# Antibody substitutions against an MPN domain-containing protein

The target is an MPN domain-containing protein from an Acidobacteriota bacterium.

Target sequence: MKISGALMEQILGHARSGYPFEVCGVLLGRNGEGARRVDRVVPAVNRERDSPRVRYEIAPEDLVRIQREGRDEGREILGYYHSHPDHPARPSETDRRIAAEGLSDGVVHMVVGVERGERALPSAWVFRDRMTAFEEEPLEIE

Starting antibody Fv, numbered sequentially along its heavy (H:) and light (L:) chains, with target residues left unprefixed: VH: QVQLQESGPGLVKPSETLSLTCAVSGHSISDGVWYGWIRQPPGRGLEWIGSIHSDGNTKTNPSLKSRATISVDTSKNQFSLKLNSVTAADTAVYYCARPGYRYRVLLYWGQGTLVTVSS VL: DIQLTQSPSFLSASVGDRVTIICRASQGVDFLLAWYQQKPGKAPKLLIYAADFLKSGVPSRFSGSGSGTEFTLTISSLQPEDFATYYCQQLLSYPLTFGQGTKVEIK

Co-folded model of the target and the binder:
């Protein structure tokens, strides 16, 4: 997956500013030339009420609005991002269970580890239904 | 694997209270989604009764709000429906269900339990 | 409340037929519409979410389309296991409402 340095800075800044809580958002762009290219990042409100330090929720209304606006601009949802405050930049068992629901097939899951609110490290993953597991996708910052 | 199972009396007399419990297994009910009750009269369509969050907050169909109470017991990993003052019109298969994290779509359903309201 | 009306309510078809079911909403629901399949004595099973996304594991002969107030479920070539009742559900606004159902029977 390809993303500009400016857009990556937007994601990492959002993750640091939201510490110690999980933040989330939507990655929009175009899937051309055999690669996902993110060209817009939409921060979302984490609607998780019980465990916002370790879990996130994007309201269905917000997802529909973002998807519709993206389609109007010729963009599609390429993936989602969320942060892991003080945890590794990799999918959790909770993330795996959510992805296994079959409602996000083929999209990228970007996980941002945020150490002590300061060090933010991104990683990108695709859930493989056949394996019921995440497989890392190369992340290219331009 | 998330599994849901309804339990309760299959026969209720008119004017009495229908009481059902949904046991959730393989997953904690404190998972941030709104667990629901849906009913289906024999040979008829589906009606959403209401939903509950593990914090005790509820959303209830306005058509049933005066008679329906939904509650949750997180220590037992269960949620419940009480429907007061039942009539024959409340005869239905009652389902409990859990949505996915996205789009509110109902992914996990109990097997359903028939409740008959009859004298 | 948002009412959903399905057309037709009943449908008689043969294996191999193309089947089309319409769901009309009394108000716009954007893309927050789901389709479920229900077989006798069983709970409903999710087929399609967000109007046109196929749930993982559902056969590709099922497809959804539409937005706003009119939605379509299509089965491109009906199979023996597809004889069932189909429901649409809107998920934008409480109360969450279902269509009255479309029963697909063997001709």
């Amino acid at each position: 997956m390809k993303i500009s340095g400016a857009l990556m800075e937007q994601i990492l800044g959002h993750a640091r500013s939201g510490y110690p809580f999980e933040v989330c958002g939507v990655l929009l762009g175009r899937n051309g030339e055999g690669a996902r290219r993110v060209d817009r990042v939409v921060p979302a409100v984490n609607r998780e009420r019980d465990s916002p330090r370790v879990r996130y929720e994007i309201a269905p209304e917000d997802l529909v609005r973002i998807q519709r606006e993206g389609r109007d601009e010729g963009r599609e949802i390429l993936g989602y991002y969320h942060s892991h405050p003080d945890h590794p930049a990799r999918p959790s068992e909770t993330d795996r269970r959510i992805a296994a629901e079959g409602l996000s097939d083929g999209v990228v899951h970007m996980v941002v580890g945020v150490e002590r609110g300061e060090r933010a490290l991104p990683s990108a993953w695709v859930f493989r239904d056949r394996m019921t597991a995440f497989e890392e996708e190369p992340l290219e910052i331009e | 694997q998330v599994q849901l199972q309804e339990s309760g009396p299959g026969l209720v007399k008119p004017s009495e209270t229908l009481s059902l419990t949904c046991a959730v297994s393989g997953h904690s009910i404190s998972d941030g989604v709104w667990y629901g009750w849906i009913r289906q009269p024999p040979g008829r369509g589906l009606e959403w009764i209401g939903s509950i969050h593990s914090d005790g907050n509820t959303k209830t169909n306005p058509s049933l709000k005066s008679r329906a109470t939904i509650s949750v017991d997180t220590s037992k990993n269960q949620f419940s429906l009480k429907l007061n003052s039942v009539t024959a019109a409340d005869t239905a298969v009652y389902y409990c269900a859990r949505p996915g994290y996205r789009y509110r779509v109902l992914l996990y359903w109990g097997q359903g339990t028939l409740v008959t309201v009859s004298s | 409340d948002i009412q959903l009306t399905q057309s037709p309510s009943f449908l008689s078809a043969s294996v191999g037929d193309r089947v089309t079911i319409i769901c009309r909403a009394s108000q716009g629901v954007d893309f927050l519409l789901a389709w479920y399949q229900q077989k006798p004595g069983k709970a409903p099973k999710l087929l399609i979410y967000a109007a046109d996304f196929l749930k993982s594991g559902v056969p590709s002969r099922f497809s959804g389309s539409g937005s706003g107030t009119e939605f379509t479920l299509t089965i491109s070539s009906l199979q023996p296991e597809d004889f069932a009742t189909y429901y649409c559900q809107q998920l934008l606004s409480y109360p969450l409402t279902f269509g009255q159902g479309t029963k697909v029977e063997i001709k």

All structures and binding effects described here are computed predictions, not laboratory measurements.

## Step 1: H:D31W/H:V105R/L:D30Y

In the starting design, H:Asp31 grazes Arg55, H:Val105 packs against Leu103, and L:Asp30 touches Val64 and forms a salt bridge with Arg68. The predictions suggest that H:D31W/H:V105R/L:D30Y leaves affinity much lower.

The variant has no reliable pose. Removing a salt bridge and placing a charge beside a leucine could both hurt, but the effects cannot be separated. The starting design remains the parent, the best so far.

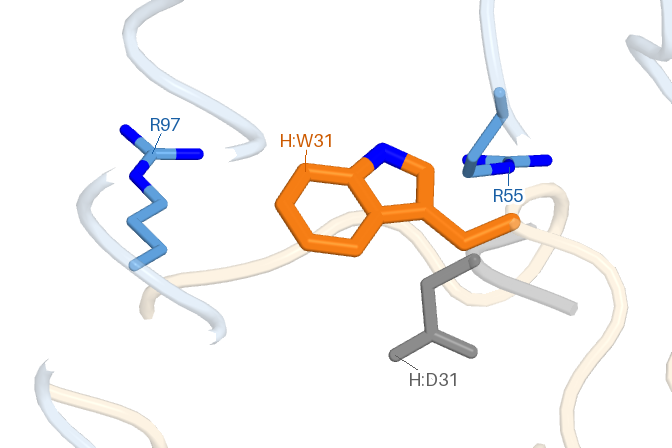
H:D31W near Arg55 and Arg97, laid onto the parent's pose, with the old side chain gray, the new one orange and target residues blue. Throughout, dashed lines are the polar contacts of just the one model drawn; a bond that most other predictions lack is treated as absent in the text.

## Step 2: H:G100A

H:Gly100, in CDR-H3, makes only glancing contact with Glu101. The predicted outcome of H:G100A is a gain of affinity.

The added methyl group packs against Leu103, and neighboring H:Tyr101 picks up Glu57. Alanine probably covers a little more hydrophobic surface and may also steady the loop. This variant becomes the parent.

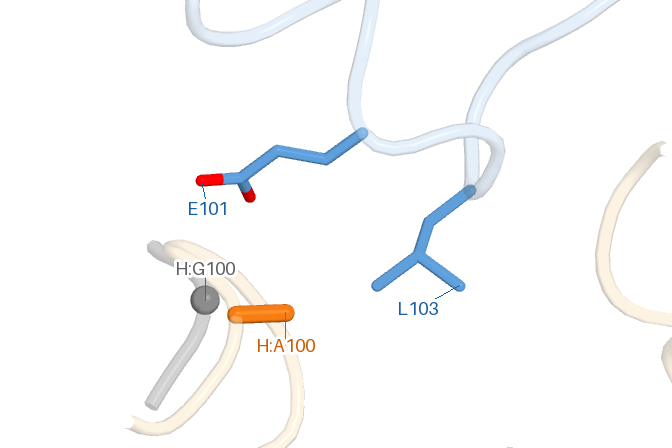
H:G100A with target residues Glu101 and Leu103.

## Step 3: H:W34Y/H:R102F

H:Trp34 barely reaches Arg49, while H:Arg102 hydrogen-bonds to Tyr56 and lies against Leu63 and Tyr80. When H:W34Y/H:R102F is introduced, the modelled complex is about as tight as before.

H:Tyr34 hydrogen-bonds to Arg49. H:Phe102 gives up the Tyr56 bond, keeps Leu63 and Tyr80, and adds Ile98. Elsewhere, some contacts form while others break, so gains and losses may cancel. The parent stays.

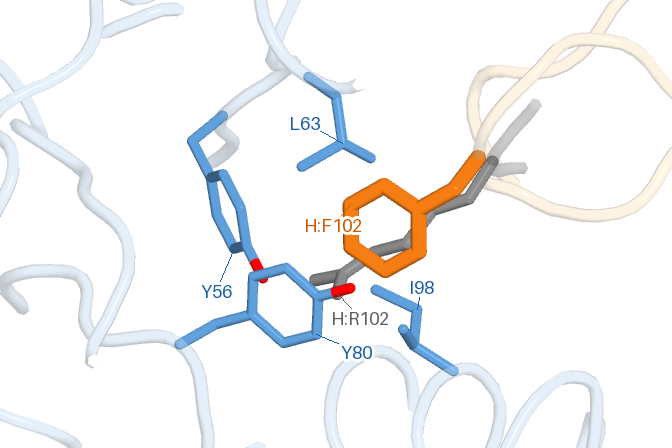
H:R102F with Tyr56, Leu63, Tyr80 and Ile98.

## Step 4: H:N57D/H:R102F

H:Asn57, in CDR-H2, only brushes Arg49, and H:Arg102 still contacts Tyr56, Leu63 and Tyr80. It would seem from the model that H:N57D/H:R102F leaves affinity higher.

H:Asp57 forms a salt bridge with Arg49, and H:Phe102 again settles among Leu63, Tyr80 and Ile98. An acid suits the arginine, and an uncharged ring suits the hydrophobic patch. The contrast with step 3 hints at the aspartate, but neither substitution is tested alone. Both are carried forward.

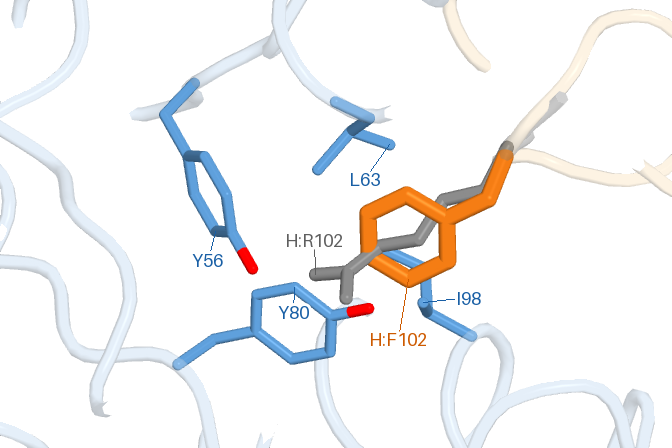
H:R102F beside Tyr56, Leu63, Tyr80 and Ile98.

## Step 5: L:L96F

L:Leu96, in CDR-L3, has no lasting contact with the target. For L:L96F, the prediction is a gain of affinity.

The phenylalanine makes no steady contact either, although H:His53 now packs against Arg49. Direct contacts do not explain the gain; the ring may act indirectly, where the two antibody chains meet. L:Phe96 joins the parent.

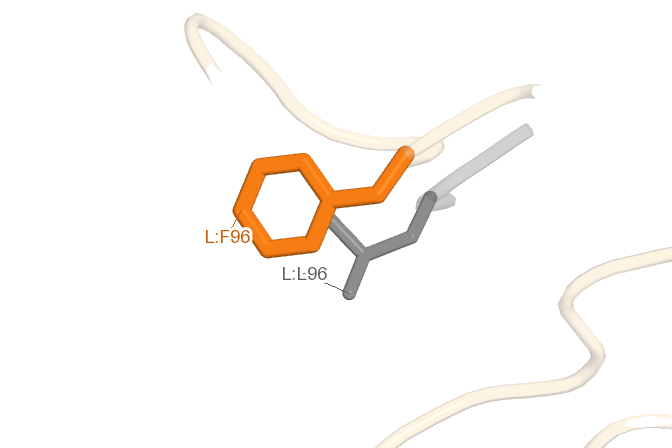
L:L96F, with no target residue close enough to draw.

## Step 6: H:S30N/L:F31L/L:S56G

H:Ser30 makes a backbone hydrogen bond to Arg55, and L:Phe31 rests on Val64 and Arg68. L:Ser56 packs against Gly102, bonds to it backbone to backbone, and hydrogen-bonds to Asp129. With H:S30N/L:F31L/L:S56G in place, the complex is predicted to be tighter.

H:Asn30 and L:Gly56 preserve the backbone bonds, though glycine loses the serine's other contacts. L:Leu31 reaches Gln67 as well as Val64 and Arg68, perhaps fitting this helix better than a flat ring does. This step alone cannot assign the credit. All three enter the parent.

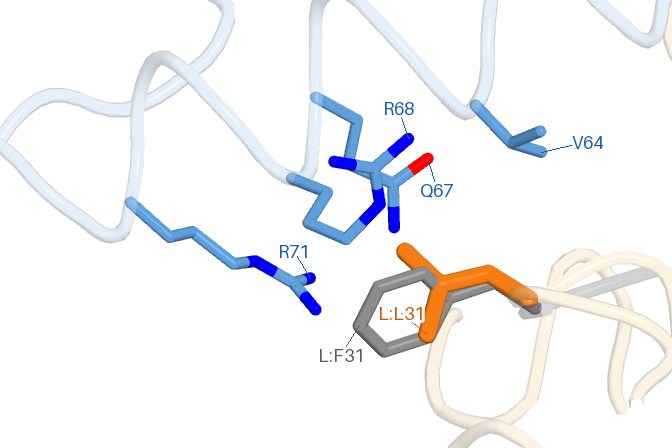
L:F31L with Val64, Gln67, Arg68 and Arg71.

## Step 7: H:W34Y/L:L31F/L:Y94N

H:Trp34 grazes Arg49, L:Leu31 touches Val64, Gln67 and Arg68, and L:Tyr94 has no steady target contact. It would seem that H:W34Y/L:L31F/L:Y94N leaves predicted affinity far lower.

H:Tyr34 bonds to Arg49, L:Phe31 misses Gln67, and L:Asn94 stays out of steady contact. Poorer packing on the helix may contribute, though any of the three could be involved. The parent is kept.

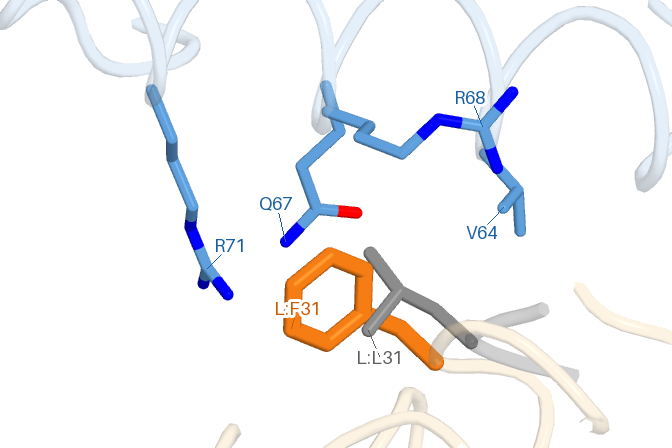
L:L31F near Val64, Gln67, Arg68 and Arg71.

## Step 8: L:L31F/L:G56S

L:Leu31 spans Val64, Gln67 and Arg68, while L:Gly56 holds Gly102 through its backbone. The computed result for L:L31F/L:G56S is a loss of affinity.

Serine recovers its packing on Gly102 and its bond to Asp129, but phenylalanine again drops Gln67. The restored contacts apparently do not make up for the change at L:31. Neither substitution is retained.

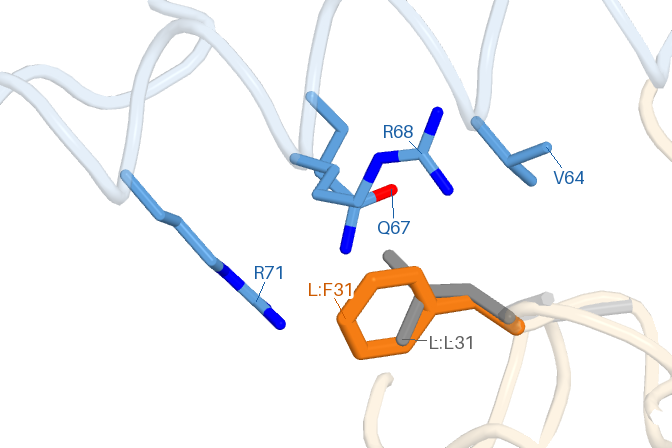
L:L31F with Val64, Gln67, Arg68 and Arg71.

## Step 9: H:W34Y/L:L31F/L:G56S

H:Trp34 lies at the edge of Arg49, L:Leu31 covers Val64, Gln67 and Arg68, and L:Gly56 bonds to Gly102. When H:W34Y/L:L31F/L:G56S is introduced, the modelled complex is weaker.

H:Tyr34 bonds to Arg49, L:Phe31 lacks Gln67, and L:Ser56 shifts to Leu103, Ser104 and Asp105. L:Asp30 loses both Val64 and Arg68, with L:Asp52 taking over the salt bridge. The light chain seems to sit differently, and perhaps less well. The parent stands.

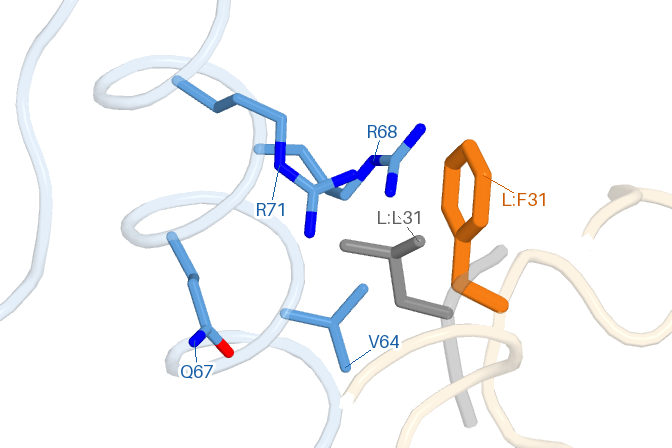
L:L31F alongside Val64, Gln67, Arg68 and Arg71.

## Step 10: H:K59Y/L:L31F

H:Lys59, in CDR-H2, makes no steady target contact, whereas L:Leu31 meets Val64, Gln67 and Arg68. Modelling suggests that H:K59Y/L:L31F leaves affinity lower.

H:Tyr59 finds no partner either. L:Phe31 loses Gln67 and L:Asp30 slips off Val64, while L:Phe53 gains Arg71. Disturbed packing along the helix is a plausible cause. The parent is unchanged.

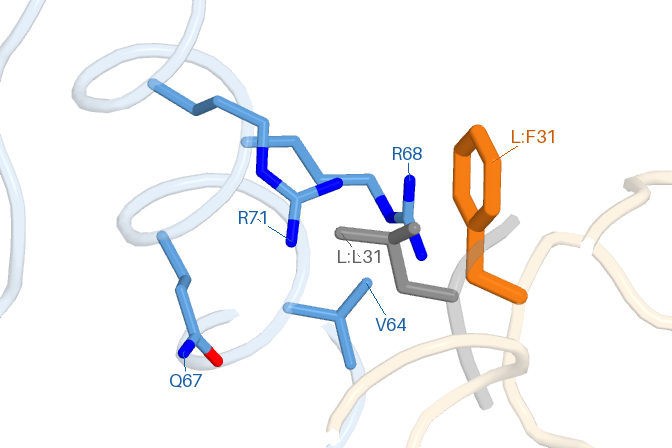
L:L31F near Val64, Gln67, Arg68 and Arg71.

## Step 11: L:L31F

Here the only residue replaced is L:Leu31, which packs against Val64, Gln67 and Arg68. The predicted outcome of L:L31F is a large loss of affinity.

Phenylalanine keeps Val64 and Arg68 but not Gln67, and a new bond from H:His27 to Arg97 does not compensate. This isolates the position and supports leucine as a source of the gain in step 6. Its branched shape probably fits the helix better than the rigid ring. Leucine stays.

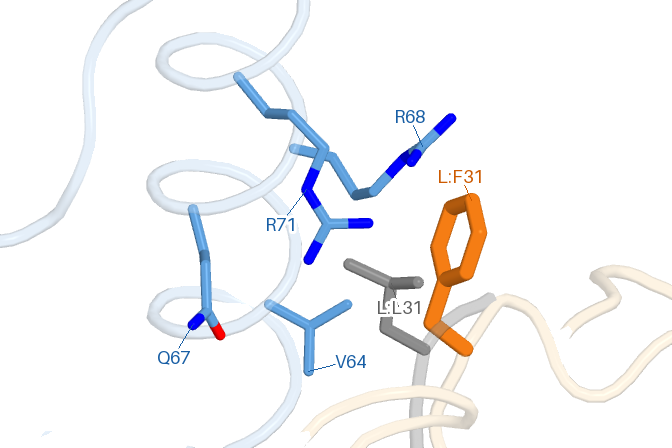
L:L31F with Val64, Gln67, Arg68 and Arg71.

## Step 12: L:L31V

The parent's L:Leu31 again starts out against Val64, Gln67 and Arg68. When L:L31V is introduced, the complex is predicted to be much weaker.

Valine touches only Val64. Elsewhere, H:Tyr108 loses Glu101 and L:Phe53 gains Arg71. With phenylalanine apparently ill-shaped and valine too short, the site seems to need leucine's particular reach as well as its hydrophobicity. The parent is kept.

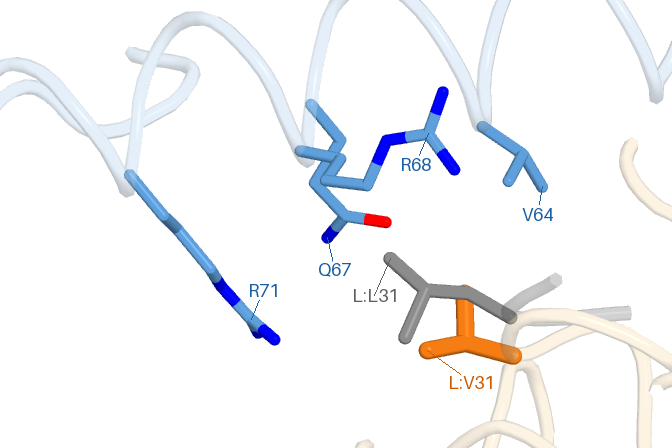
L:L31V with Val64, Gln67, Arg68 and Arg71.

## Step 13: H:N30S/L:L31F

H:Asn30 makes a backbone hydrogen bond to Arg55, and L:Leu31 contacts Val64, Gln67 and Arg68. It would seem that H:N30S/L:L31F leaves computed affinity lower.

Serine keeps the backbone bond. L:Phe31 misses Gln67, L:Asp30 loses Val64, and H:His53 leaves Arg49. The drop is milder than with L:L31F alone, so it offers no evidence that H:30 needs asparagine. The parent remains.

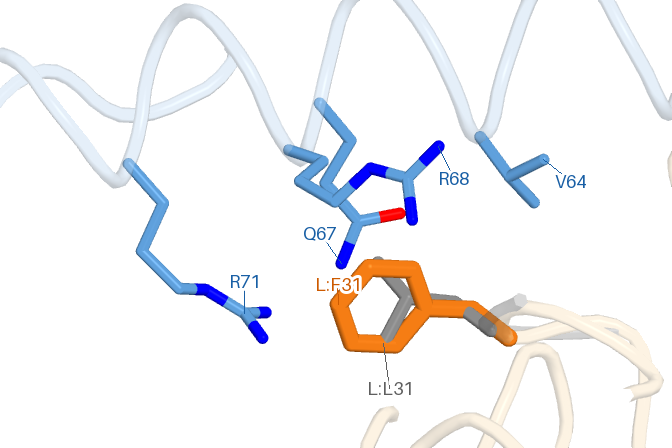
L:L31F beside Val64, Gln67, Arg68 and Arg71.

## Step 14: H:A100L/L:L31I/L:F53V

H:Ala100 packs against Leu103, L:Leu31 against Val64, Gln67 and Arg68, and L:Phe53 against Gln67. For H:A100L/L:L31I/L:F53V, the prediction is a large loss of affinity.

No dependable pose emerges, so the new contacts are unknown. Leucine may crowd the space that alanine fills, and the light-chain substitutions alter two residues that touch Gln67, but none can be blamed individually. All three are discarded.

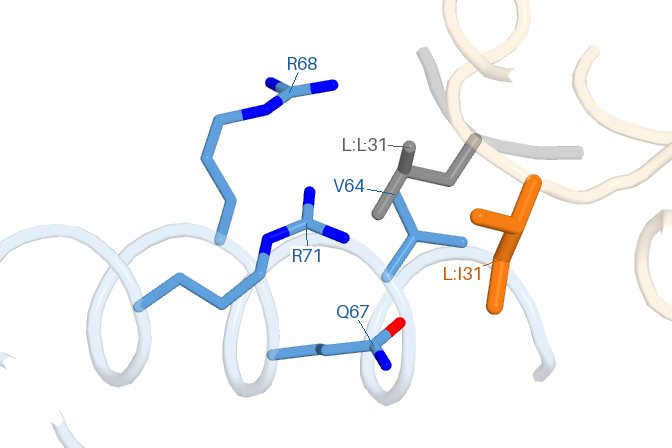
L:L31I with Val64, Gln67, Arg68 and Arg71.

## The resulting design

The best design is the parent from step 6, carrying H:S30N/H:N57D/H:G100A/H:R102F/L:F31L/L:S56G/L:L96F. It is predicted to bind far better than the starting antibody, with a confidently modelled interface.

Final sequence: VH: QVQLQESGPGLVKPSETLSLTCAVSGHSINDGVWYGWIRQPPGRGLEWIGSIHSDGDTKTNPSLKSRATISVDTSKNQFSLKLNSVTAADTAVYYCARPAYFYRVLLYWGQGTLVTVSS VL: DIQLTQSPSFLSASVGDRVTIICRASQGVDLLLAWYQQKPGKAPKLLIYAADFLKGGVPSRFSGSGSGTEFTLTISSLQPEDFATYYCQQLLSYPFTFGQGTKVEIK

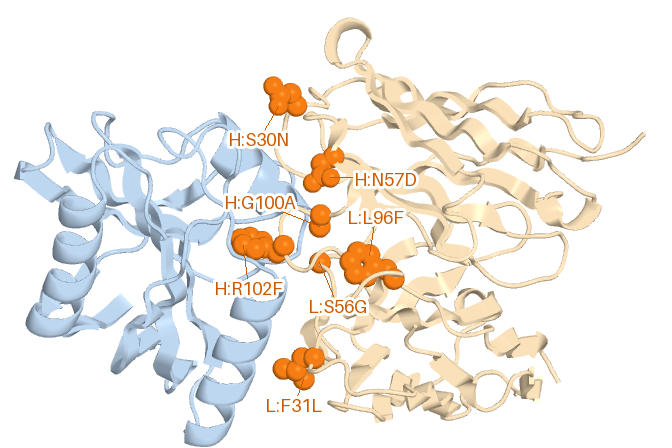
The final complex, with the target pale blue, the binder pale orange and side chains that differ from the start shown as orange spheres.

## What this target wants from a binder

The predictions favor close packing along the target helix that runs from Pro60 to Arg71. The clearest preference is for leucine at L:31, across Val64, Gln67 and Arg68, supported by L:Leu32, L:Phe53 and H:Tyr103. Nearby, the best design places H:Phe102 among Leu63, Tyr80 and Ile98, and H:Tyr101 against Tyr56 and Ile98. Alanine is favored over glycine at H:100, beside Leu103, and phenylalanine over leucine at L:96, despite its lack of steady contact.

Complementary charges surround this packing in the model. H:Asp55 and H:Asp57 pair with Arg49, L:Asp30 with Arg68, L:Asp52 with Arg71, H:Arg98 with Glu101, and H:Arg104 with Glu61. Most of these pairs are not tested individually. H:30 and L:56 bond through their backbones, and no side-chain preference is established at either.

The predictions argue most firmly against phenylalanine or valine at L:31. They also disfavor the combinations in steps 1 and 14, which disturb both the helix contacts and the packing on Leu103. An extra hydrogen bond is not enough to justify a substitution: H:Tyr34 bonds to Arg49 each time it appears, yet none of those variants is predicted to improve on its parent.